# Designing a minibinder against a Zn-ribbon domain-containing OB-fold protein

The target, a Zn-ribbon domain-containing OB-fold protein from Actinomycetota: MGLTERINKTDKLSYYEGQIPIEYVYTYGLGLEKFFRAIKDQGKFLASTCKECGVTYLPARSFCERCLVKIEGTTAVPGTGTVYSYTTVHLNMDESPKKEPALVALIDMDGTDCRFLHYLTGVKADKVKVGMKVKPALKAKKDRKGHIEDIVGFQPS

The starting 64-residue minibinder: GRDADIIIRARSRSRTTAAIIIIIILLYQEELRRRGLEPRQVTVFLSDDDLKFLLSTAFSIRKH

A model of the two together, with the target as the first chain:
Amino acid sequence: MGLTERINKTDKLSYYEGQIPIEYVYTYGLGLEKFFRAIKDQGKFLASTCKECGVTYLPARSFCERCLVKIEGTTAVPGTGTVYSYTTVHLNMDESPKKEPALVALIDMDGTDCRFLHYLTGVKADKVKVGMKVKPALKAKKDRKGHIEDIVGFQPS
Amino acid sequence: GRDADIIIRARSRSRTTAAIIIIIILLYQEELRRRGLEPRQVTVFLSDDDLKFLLSTAFSIRKH
């Protein structure tokens, strides 16, 4: 239940249940934690490749969903890519005069077998094209916090 | 005109539903392309918090 007895709880006798879900979540989250840390500290995009099927996942993962095996290690990829699809997102729910819409895309990330979801920046909506090459725009290192927002967006190459 | 081929207002009870809508729209655009059809302009109304939530998941999908 909660974190104490949850949390709570009080009761430490539940730690096998907690351990199994926590261990699974931790293993899954560890890949994503490595991904964000590498961006924050080095400006690098980490991927991971399953040795059994050859799929390269981005963000890096510790488990291959196709082969159901662990993936050991990570590899850096360039963080560049190609717009696969995109849409505009309007941020006013009530149809009042709008702010500039956000551009959101799926990007075929170079060196990987994955399409990554993020903002496009540095381009107007009427100039975006499927197939357009993009590169990441990162916050300055001093401003990075280990969040997805450390990637400001993907901009035309 | 082409600016409003499809309008979607996401009045979701959860942020997860709003996120799924964006992903479905992005995959729909690819399906149109695969069939040789012109991409549609799809306009989605979301709160800023819902969009930020979607991006915070670092979503990606395998090509195959």

The site centres on two target strands, Tyr84 to His90 and Cys114 to Tyr119, with helical residues Leu32, Phe36 and Ile148 nearby. The binder meets it with helices 1 and 2, strands 2 and 3, and adjoining loops. All structures and outcomes here come from computer predictions of the interface, not from experiments.

## Mutant 1

With E30R, L32V, L46M and F59P, predicted binding is essentially unchanged, so the starting design remains the running best. The binder's Arg30 still lies against target Tyr84 and also reaches Val130, while its Pro59 retains contact with target Leu117. In the shifted pose, binder Met46 loses the backbone hydrogen bond that leucine makes to target His90. Gains and losses may cancel.

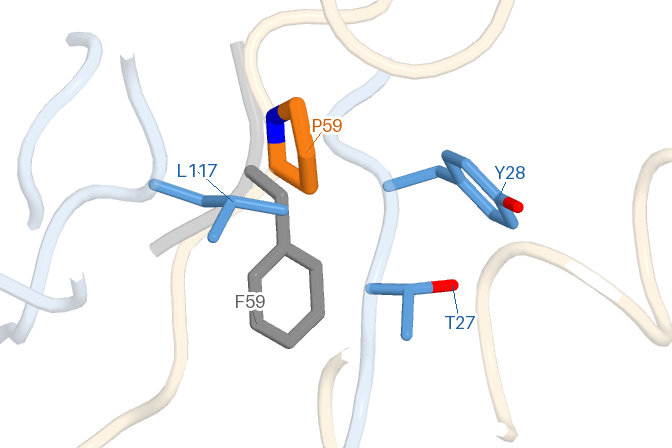
F59P near target Tyr28 and Leu117, with the old binder overlaid on the new pose; old side chains are gray, new ones orange and target residues blue. Only one of the repeated predictions is pictured each time, with dashes for its possible hydrogen bonds; the discussion ignores those that don't recur across predictions.

## Mutant 2

L26R, A58E, I61Y and R62E reduce predicted binding sharply, leaving no reliable model of the complex. In the running best, binder Leu26 nestles against target Tyr86, Ala105 and Leu106, a poor setting for a charge. Binder Arg62 forms a salt bridge with target Glu65, which glutamate would probably repel. Either edit could be costly.

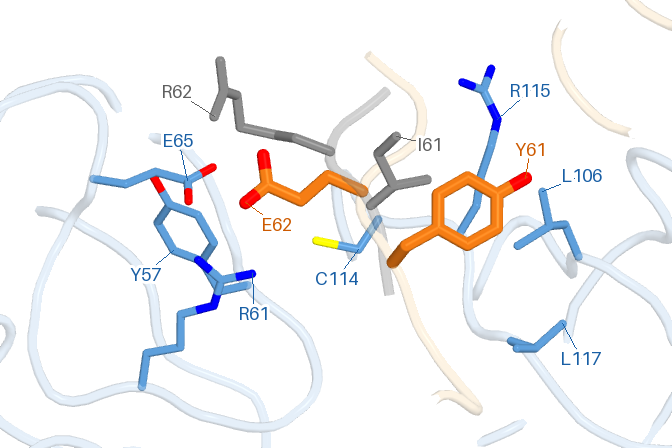
R62E and I61Y, laid onto the earlier pose, near target Tyr57, Glu65 and Arg115.

## Mutant 3

I24R, F45Y, L46M and A58V improve predicted binding and give a new running best. The binder's Ala58 touches only target Leu32, whereas valine also reaches Phe36, Pro59, Phe116 and Ile148, apparently filling a hydrophobic pocket.

Binder Tyr45 stays against target His90 and adds a hydrogen bond to the Glu95 backbone, presumably through its hydroxyl. Binder Met46 keeps leucine's contacts, and Arg24 has no lasting target partner. Positions 58 and 45 are the likeliest contributors, though neither is tested alone.

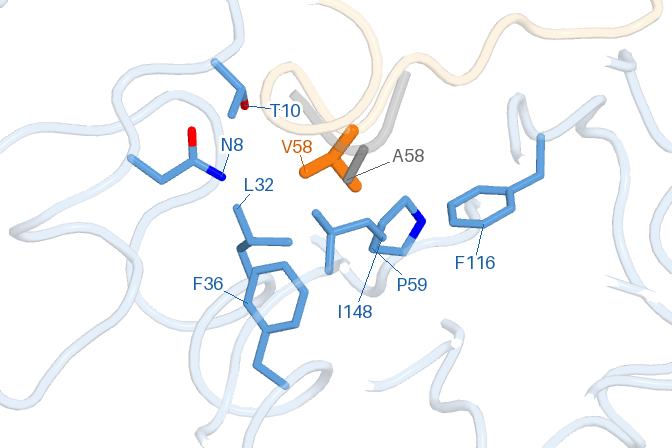
A58V among target Leu32, Phe36, Pro59, Phe116 and Ile148.

## Mutant 4

Combining V42Y, Y45T, L54I and S56V makes predicted affinity fall steeply. Binder Thr45 trades tyrosine's contacts with target His90 and Glu95 for Leu91 and Met93, and binder Ile54 only grazes target Leu117. Strand 2 also loses backbone hydrogen bonds to target Thr87, Thr88 and His90. New bonds from binder Met46, and Val56 leaning on target Ile148, do not seem to repay the disrupted strand pairing.

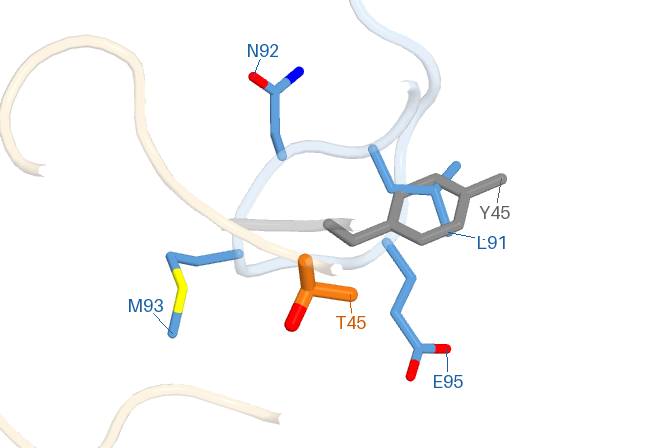
Y45T near target Leu91, Met93 and Glu95, with the old binder overlaid on the new pose.

## Mutant 5

Computed binding goes down a long way with L55F, V58F and I61K. Binder Phe55 gains target Val104 and Ile148 as neighbours, but Phe58 leaves valine's pocket and rests on target Leu117, suggesting that the ring is too large. The binder's Leu26 and Phe59 both lose their packing against target Leu117. Binder Lys61 retains its backbone bond to target Arg115.

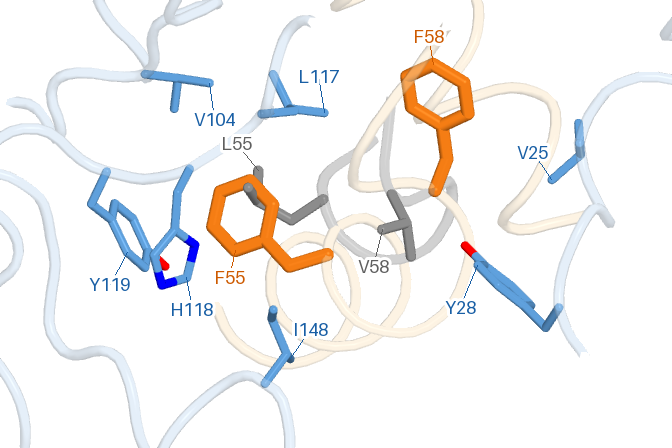
L55F and V58F with target Val104, Leu117, Tyr119 and Ile148.

## Mutant 6

With D5E, I8V and D48E, predicted affinity rises, and all three edits are carried forward. On helix 2, the binder's Asp48 only brushes target Leu91, while glutamate, one methylene longer, settles against it. Binder Ile23 also picks up target Pro21. Binder positions 5 and 8 make no sustained target contact, so the longer reach at 48 is the most visible explanation, although indirect effects remain possible.

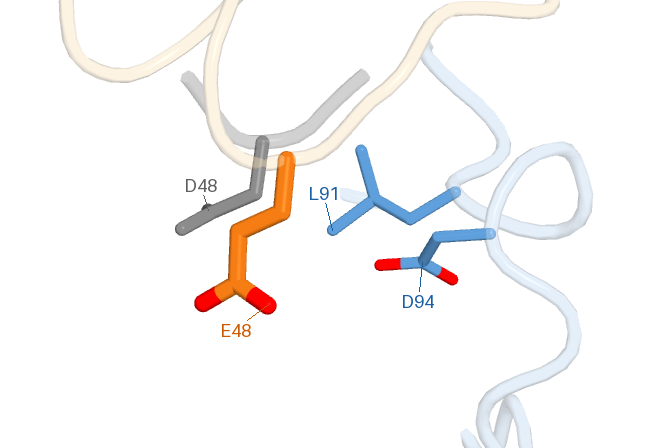
D48E beside target Leu91 and Asp94.

## Mutant 7

E30A, M46F, V58R and I61L reduce predicted binding. Binder Ala30 still touches target Tyr84 but cannot make glutamate's hydrogen bond to it. Binder Arg58 gives up the pocket at target Leu32, Phe36, Phe116 and Ile148, plausibly because a long, charged side chain suits it poorly. The binder's Phe46 and Leu61 preserve the contacts of the residues they replace.

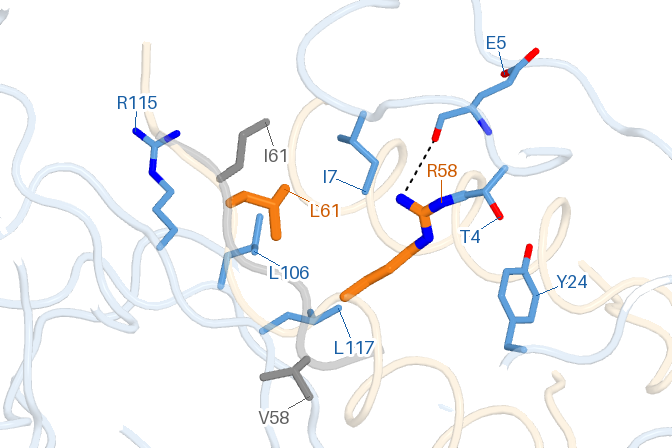
V58R and I61L near target Leu106, Arg115 and Leu117.

## Mutant 8

For R33S, V42F, V44I and L55Y, computed binding goes down markedly. The binder's short Ser33 loses arginine's hydrogen bond to the target Tyr84 backbone. Binder Tyr55 leaves target Leu117, reaching Glu149 and the Val152 backbone instead, and binder Leu26 loses that leucine too. Strand 2 stays hydrogen bonded to the target, so the cost may lie in the helices or in the overall shift of the binder.

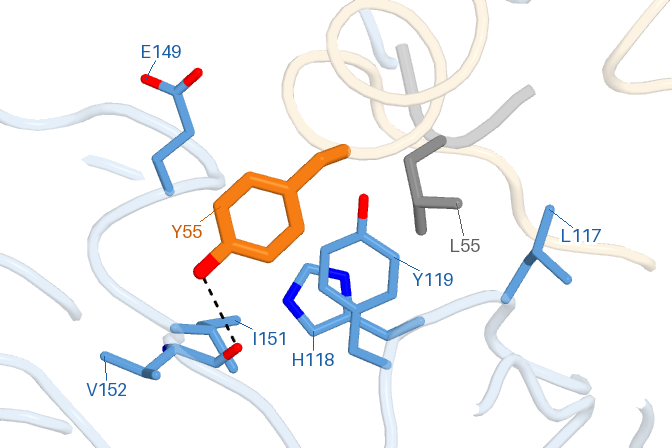
L55Y with target Leu117, Tyr119, Glu149 and Val152.

## Mutant 9

L26I, L51V and V58P cause a large fall in predicted affinity, and the binder cannot be placed with confidence. In the running best, its Leu26 bridges both central target strands, and its Leu51 sits against target Leu91 and Tyr119. Beta-branched replacements change the shape of that packing and are less favorable in helices. Proline also restricts the binder loop at 58. Their separate effects are unknown.

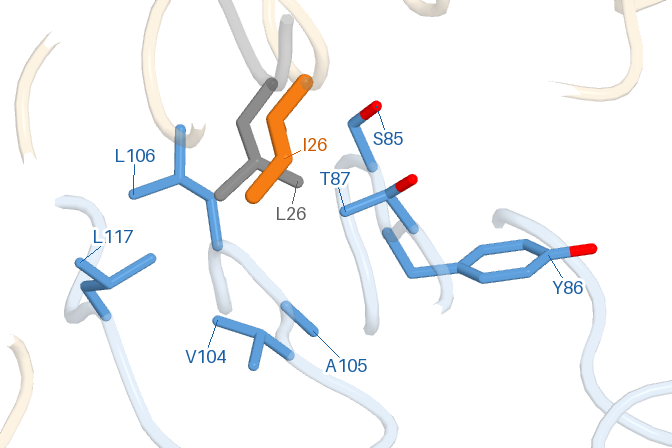
L26I near target Tyr86, Thr87, Leu106 and Leu117.

## Mutant 10

Predicted binding is greatly reduced by I22N, E30W, M46R and I61E, with no trustworthy bound structure. Tryptophan puts a bulky ring where binder Glu30 hydrogen bonds to target Tyr84. The other edits bring polar or charged groups to hydrophobic binder positions: 22 and 46 near target Val89, and 61, which pairs with target Arg115. Poorer packing is a reasonable guess.

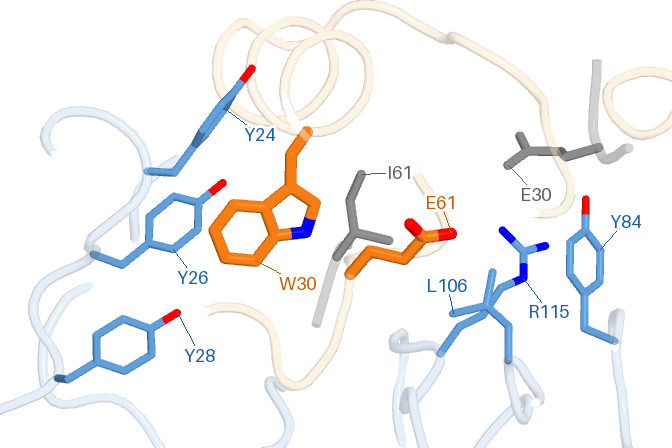
I61E and E30W with target Tyr84, Leu106 and Arg115.

## Mutant 11

R15H, E48L, F59Y and R62K send computed binding far down. Binder Lys62 keeps the salt bridge to target Glu65 and the contact with Tyr57, but no longer lies against Val55, Glu65 or Arg66. Binder Tyr59 holds target Leu117 while losing Pro21 and Leu106, and binder Leu48 only skims target Leu91. Even conservative swaps appear able to thin the packing.

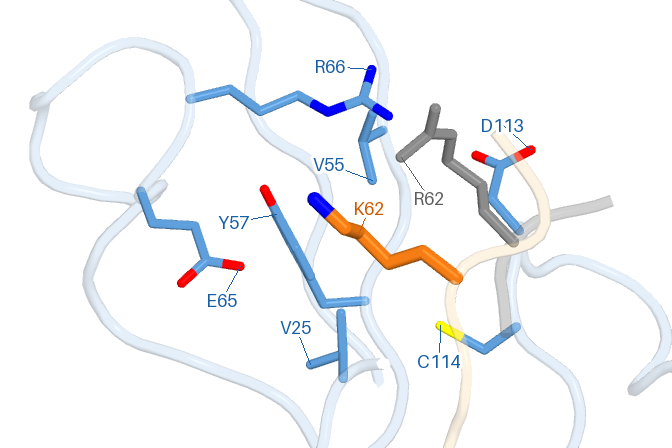
R62K near target Val55, Tyr57, Glu65 and Arg66.

## Mutant 12

Predicted binding is improved by T16R, I25F, T43S and V44A, making this the running best. On helix 1, binder Phe25 rests on target Thr87, which isoleucine hardly reaches. Binder Ala44 gives up valine's contact with target Val89, but keeps the backbone bonds to Thr88 and His90 and adds a hydrogen bond to Thr87.

A smaller side chain may let the strands settle together more comfortably. The gain comes despite binder Ser43 loosening its hold on target His90, and binder Leu26 losing target Ala105 and Leu117.

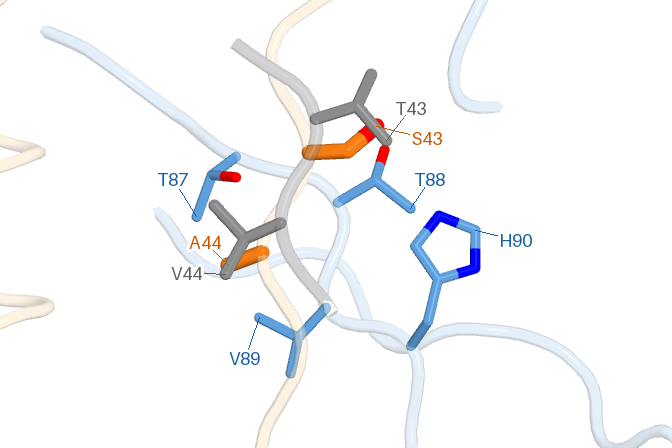
V44A and T43S along target Thr87, Thr88, Val89 and His90.

## Mutant 13

With E30V, R33L, L54R and F59Y, predicted affinity falls heavily and the binding geometry becomes uncertain. The first two edits replace binder residues touching target Tyr84 and Val130. The others add a charge and a hydroxyl where the binder's Leu54 and Phe59 cover target Leu117, a surface likely to prefer nonpolar partners. F59Y also features in mutant 11, again alongside other edits.

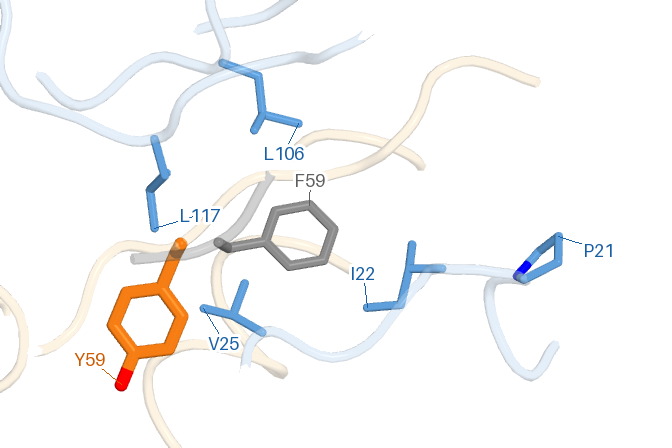
F59Y near target Pro21, Leu106 and Leu117.

## Mutant 14

R9M, E48N, L51Q and K63P reduce predicted binding severely, and no convincing pose emerges. In the running best, binder Glu48 forms a salt bridge with target Lys99, which asparagine cannot reproduce. Glutamine makes the binder's contact with target Leu91 and Tyr119 polar. Proline removes both the backbone NH and the long side chain of binder Lys63, which engages target Asp108 and Thr112 to Arg115. Any of these could contribute.

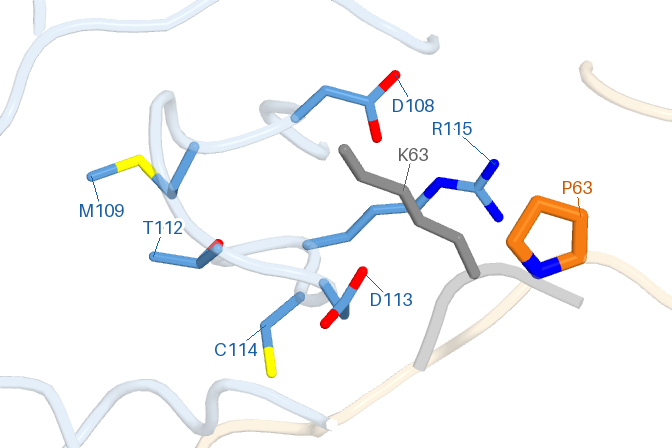
K63P with target Asp108, Thr112, Asp113 and Arg115.

## Mutant 15

Computed binding goes down sharply with I6L, A10I and A44V. Binder Val44 presses against target Thr87 and Val89 and keeps its backbone pairing, but loses alanine's hydrogen bond to Thr87 as the binder repositions. The binder's Leu6 has no consistent target contact, and its Ile10 only brushes target Met93. The contacts alone hardly explain so large a drop.

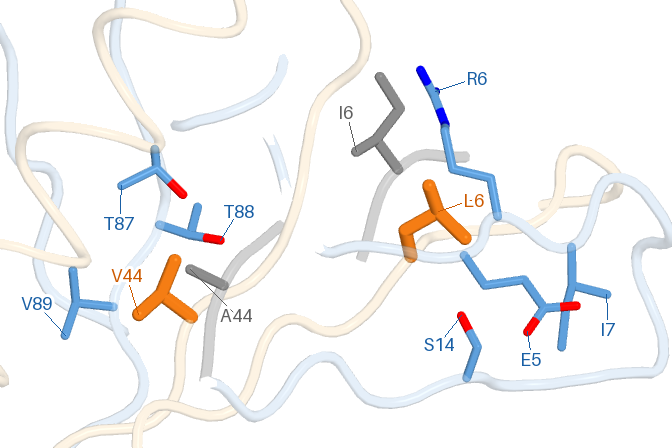
A44V and I6L with target Ile7, Thr87, Thr88 and Val89.

## Mutant 16

I6L, A44V and T57N produce a large reduction in predicted binding. Binder Val44 retains its backbone pairing with target His90 but loses the bonds to Thr87 and Thr88. Elsewhere, the binder's Glu30, Leu55 and Val58 part from target Tyr84, His118 and Phe36, respectively. Binder positions 6 and 57 have no regular target partner, which points toward valine, although I6L is also shared with mutant 15.

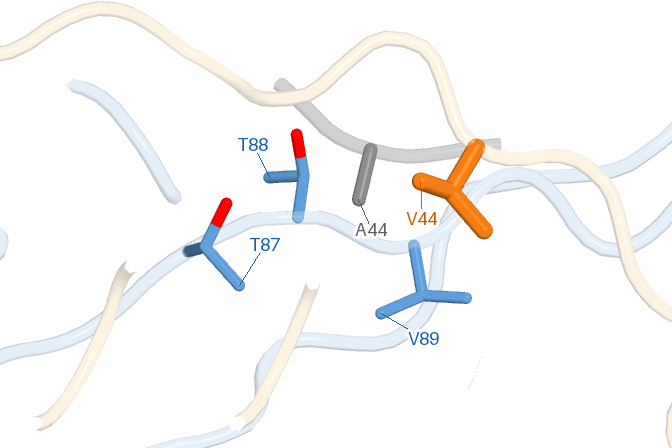
A44V beside target Thr87, Thr88 and Val89.

## Mutant 17

With R9K, Q29F and A44V, predicted affinity falls. Binder Phe29 lies against target Ser85, Tyr86 and Val130, but cannot make glutamine's hydrogen bond to the Tyr86 backbone. Binder Val44 again lacks the bond to target Thr87. That recurring loss suggests alanine suits this version of the binder better, though A44V is never tested alone and earlier running bests accommodate valine.

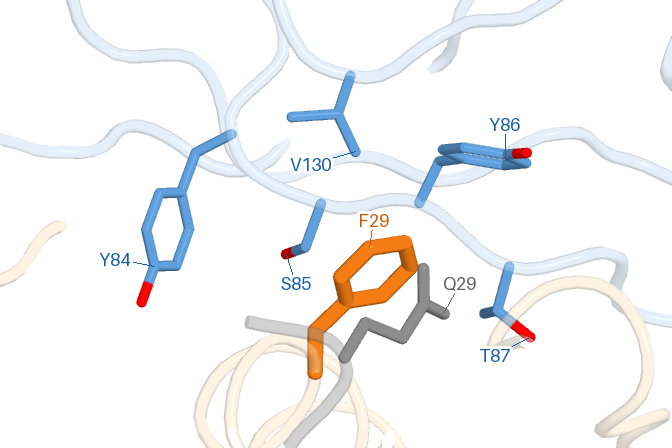
Q29F with target Ser85, Tyr86 and Val130.

## The overall best and what the target wants

Mutant 12, which includes the edits of mutants 3 and 6, is the overall best. Its interface is confidently modelled, and its predicted binding is greatly improved over the start.

Final sequence: GRDAEIIVRARSRSRRTAAIIIIRFLLYQEELRRRGLEPRQVSAYMSEDDLKFLLSTVFSIRKH

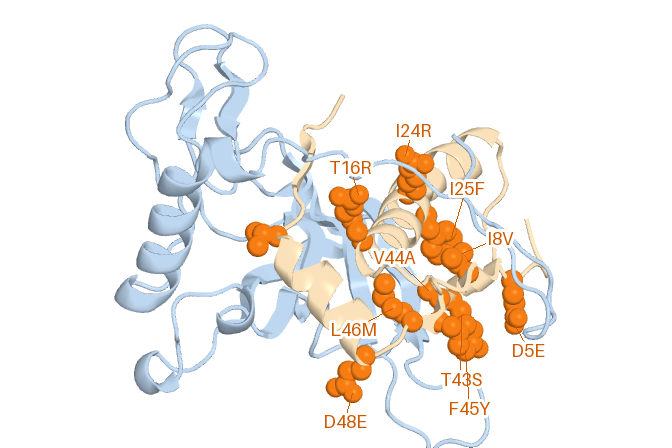
The final complex, with the target pale blue, the binder pale orange and side chains that differ from the start as orange spheres.

The predictions favor a binder that pairs with both central target strands. Binder residues 42, 44 and 46 make backbone bonds along target Thr87 to His90, with a small alanine at 44 and an aromatic Tyr45 against target His90. Binder residues 59, 61 and 63 pair with target Leu117, Arg115 and Asp113.

Between these strands, the models favor hydrophobic side chains of the right size: binder Phe25 and Leu26 around target Thr87, binder Leu51 and Leu55 at target Tyr119, and binder Leu54 and Phe59 over target Leu117. Binder position 58 appears to suit a compact valine against target Phe36, Phe116 and Ile148.

At the edges, they favor long polar side chains: binder Gln29, Glu30 and Arg33 around target Tyr84 to Tyr86 and Val130, and binder Glu48, Arg62 and Lys63 near target Lys99, Glu65 and Asp108, respectively.

The predictions argue against charges in the hydrophobic centre, large rings at binder positions 55 and 58, charge reversal at 62, and edits that disturb the strand pairing. Because every mutant combines several edits, these preferences remain inferences.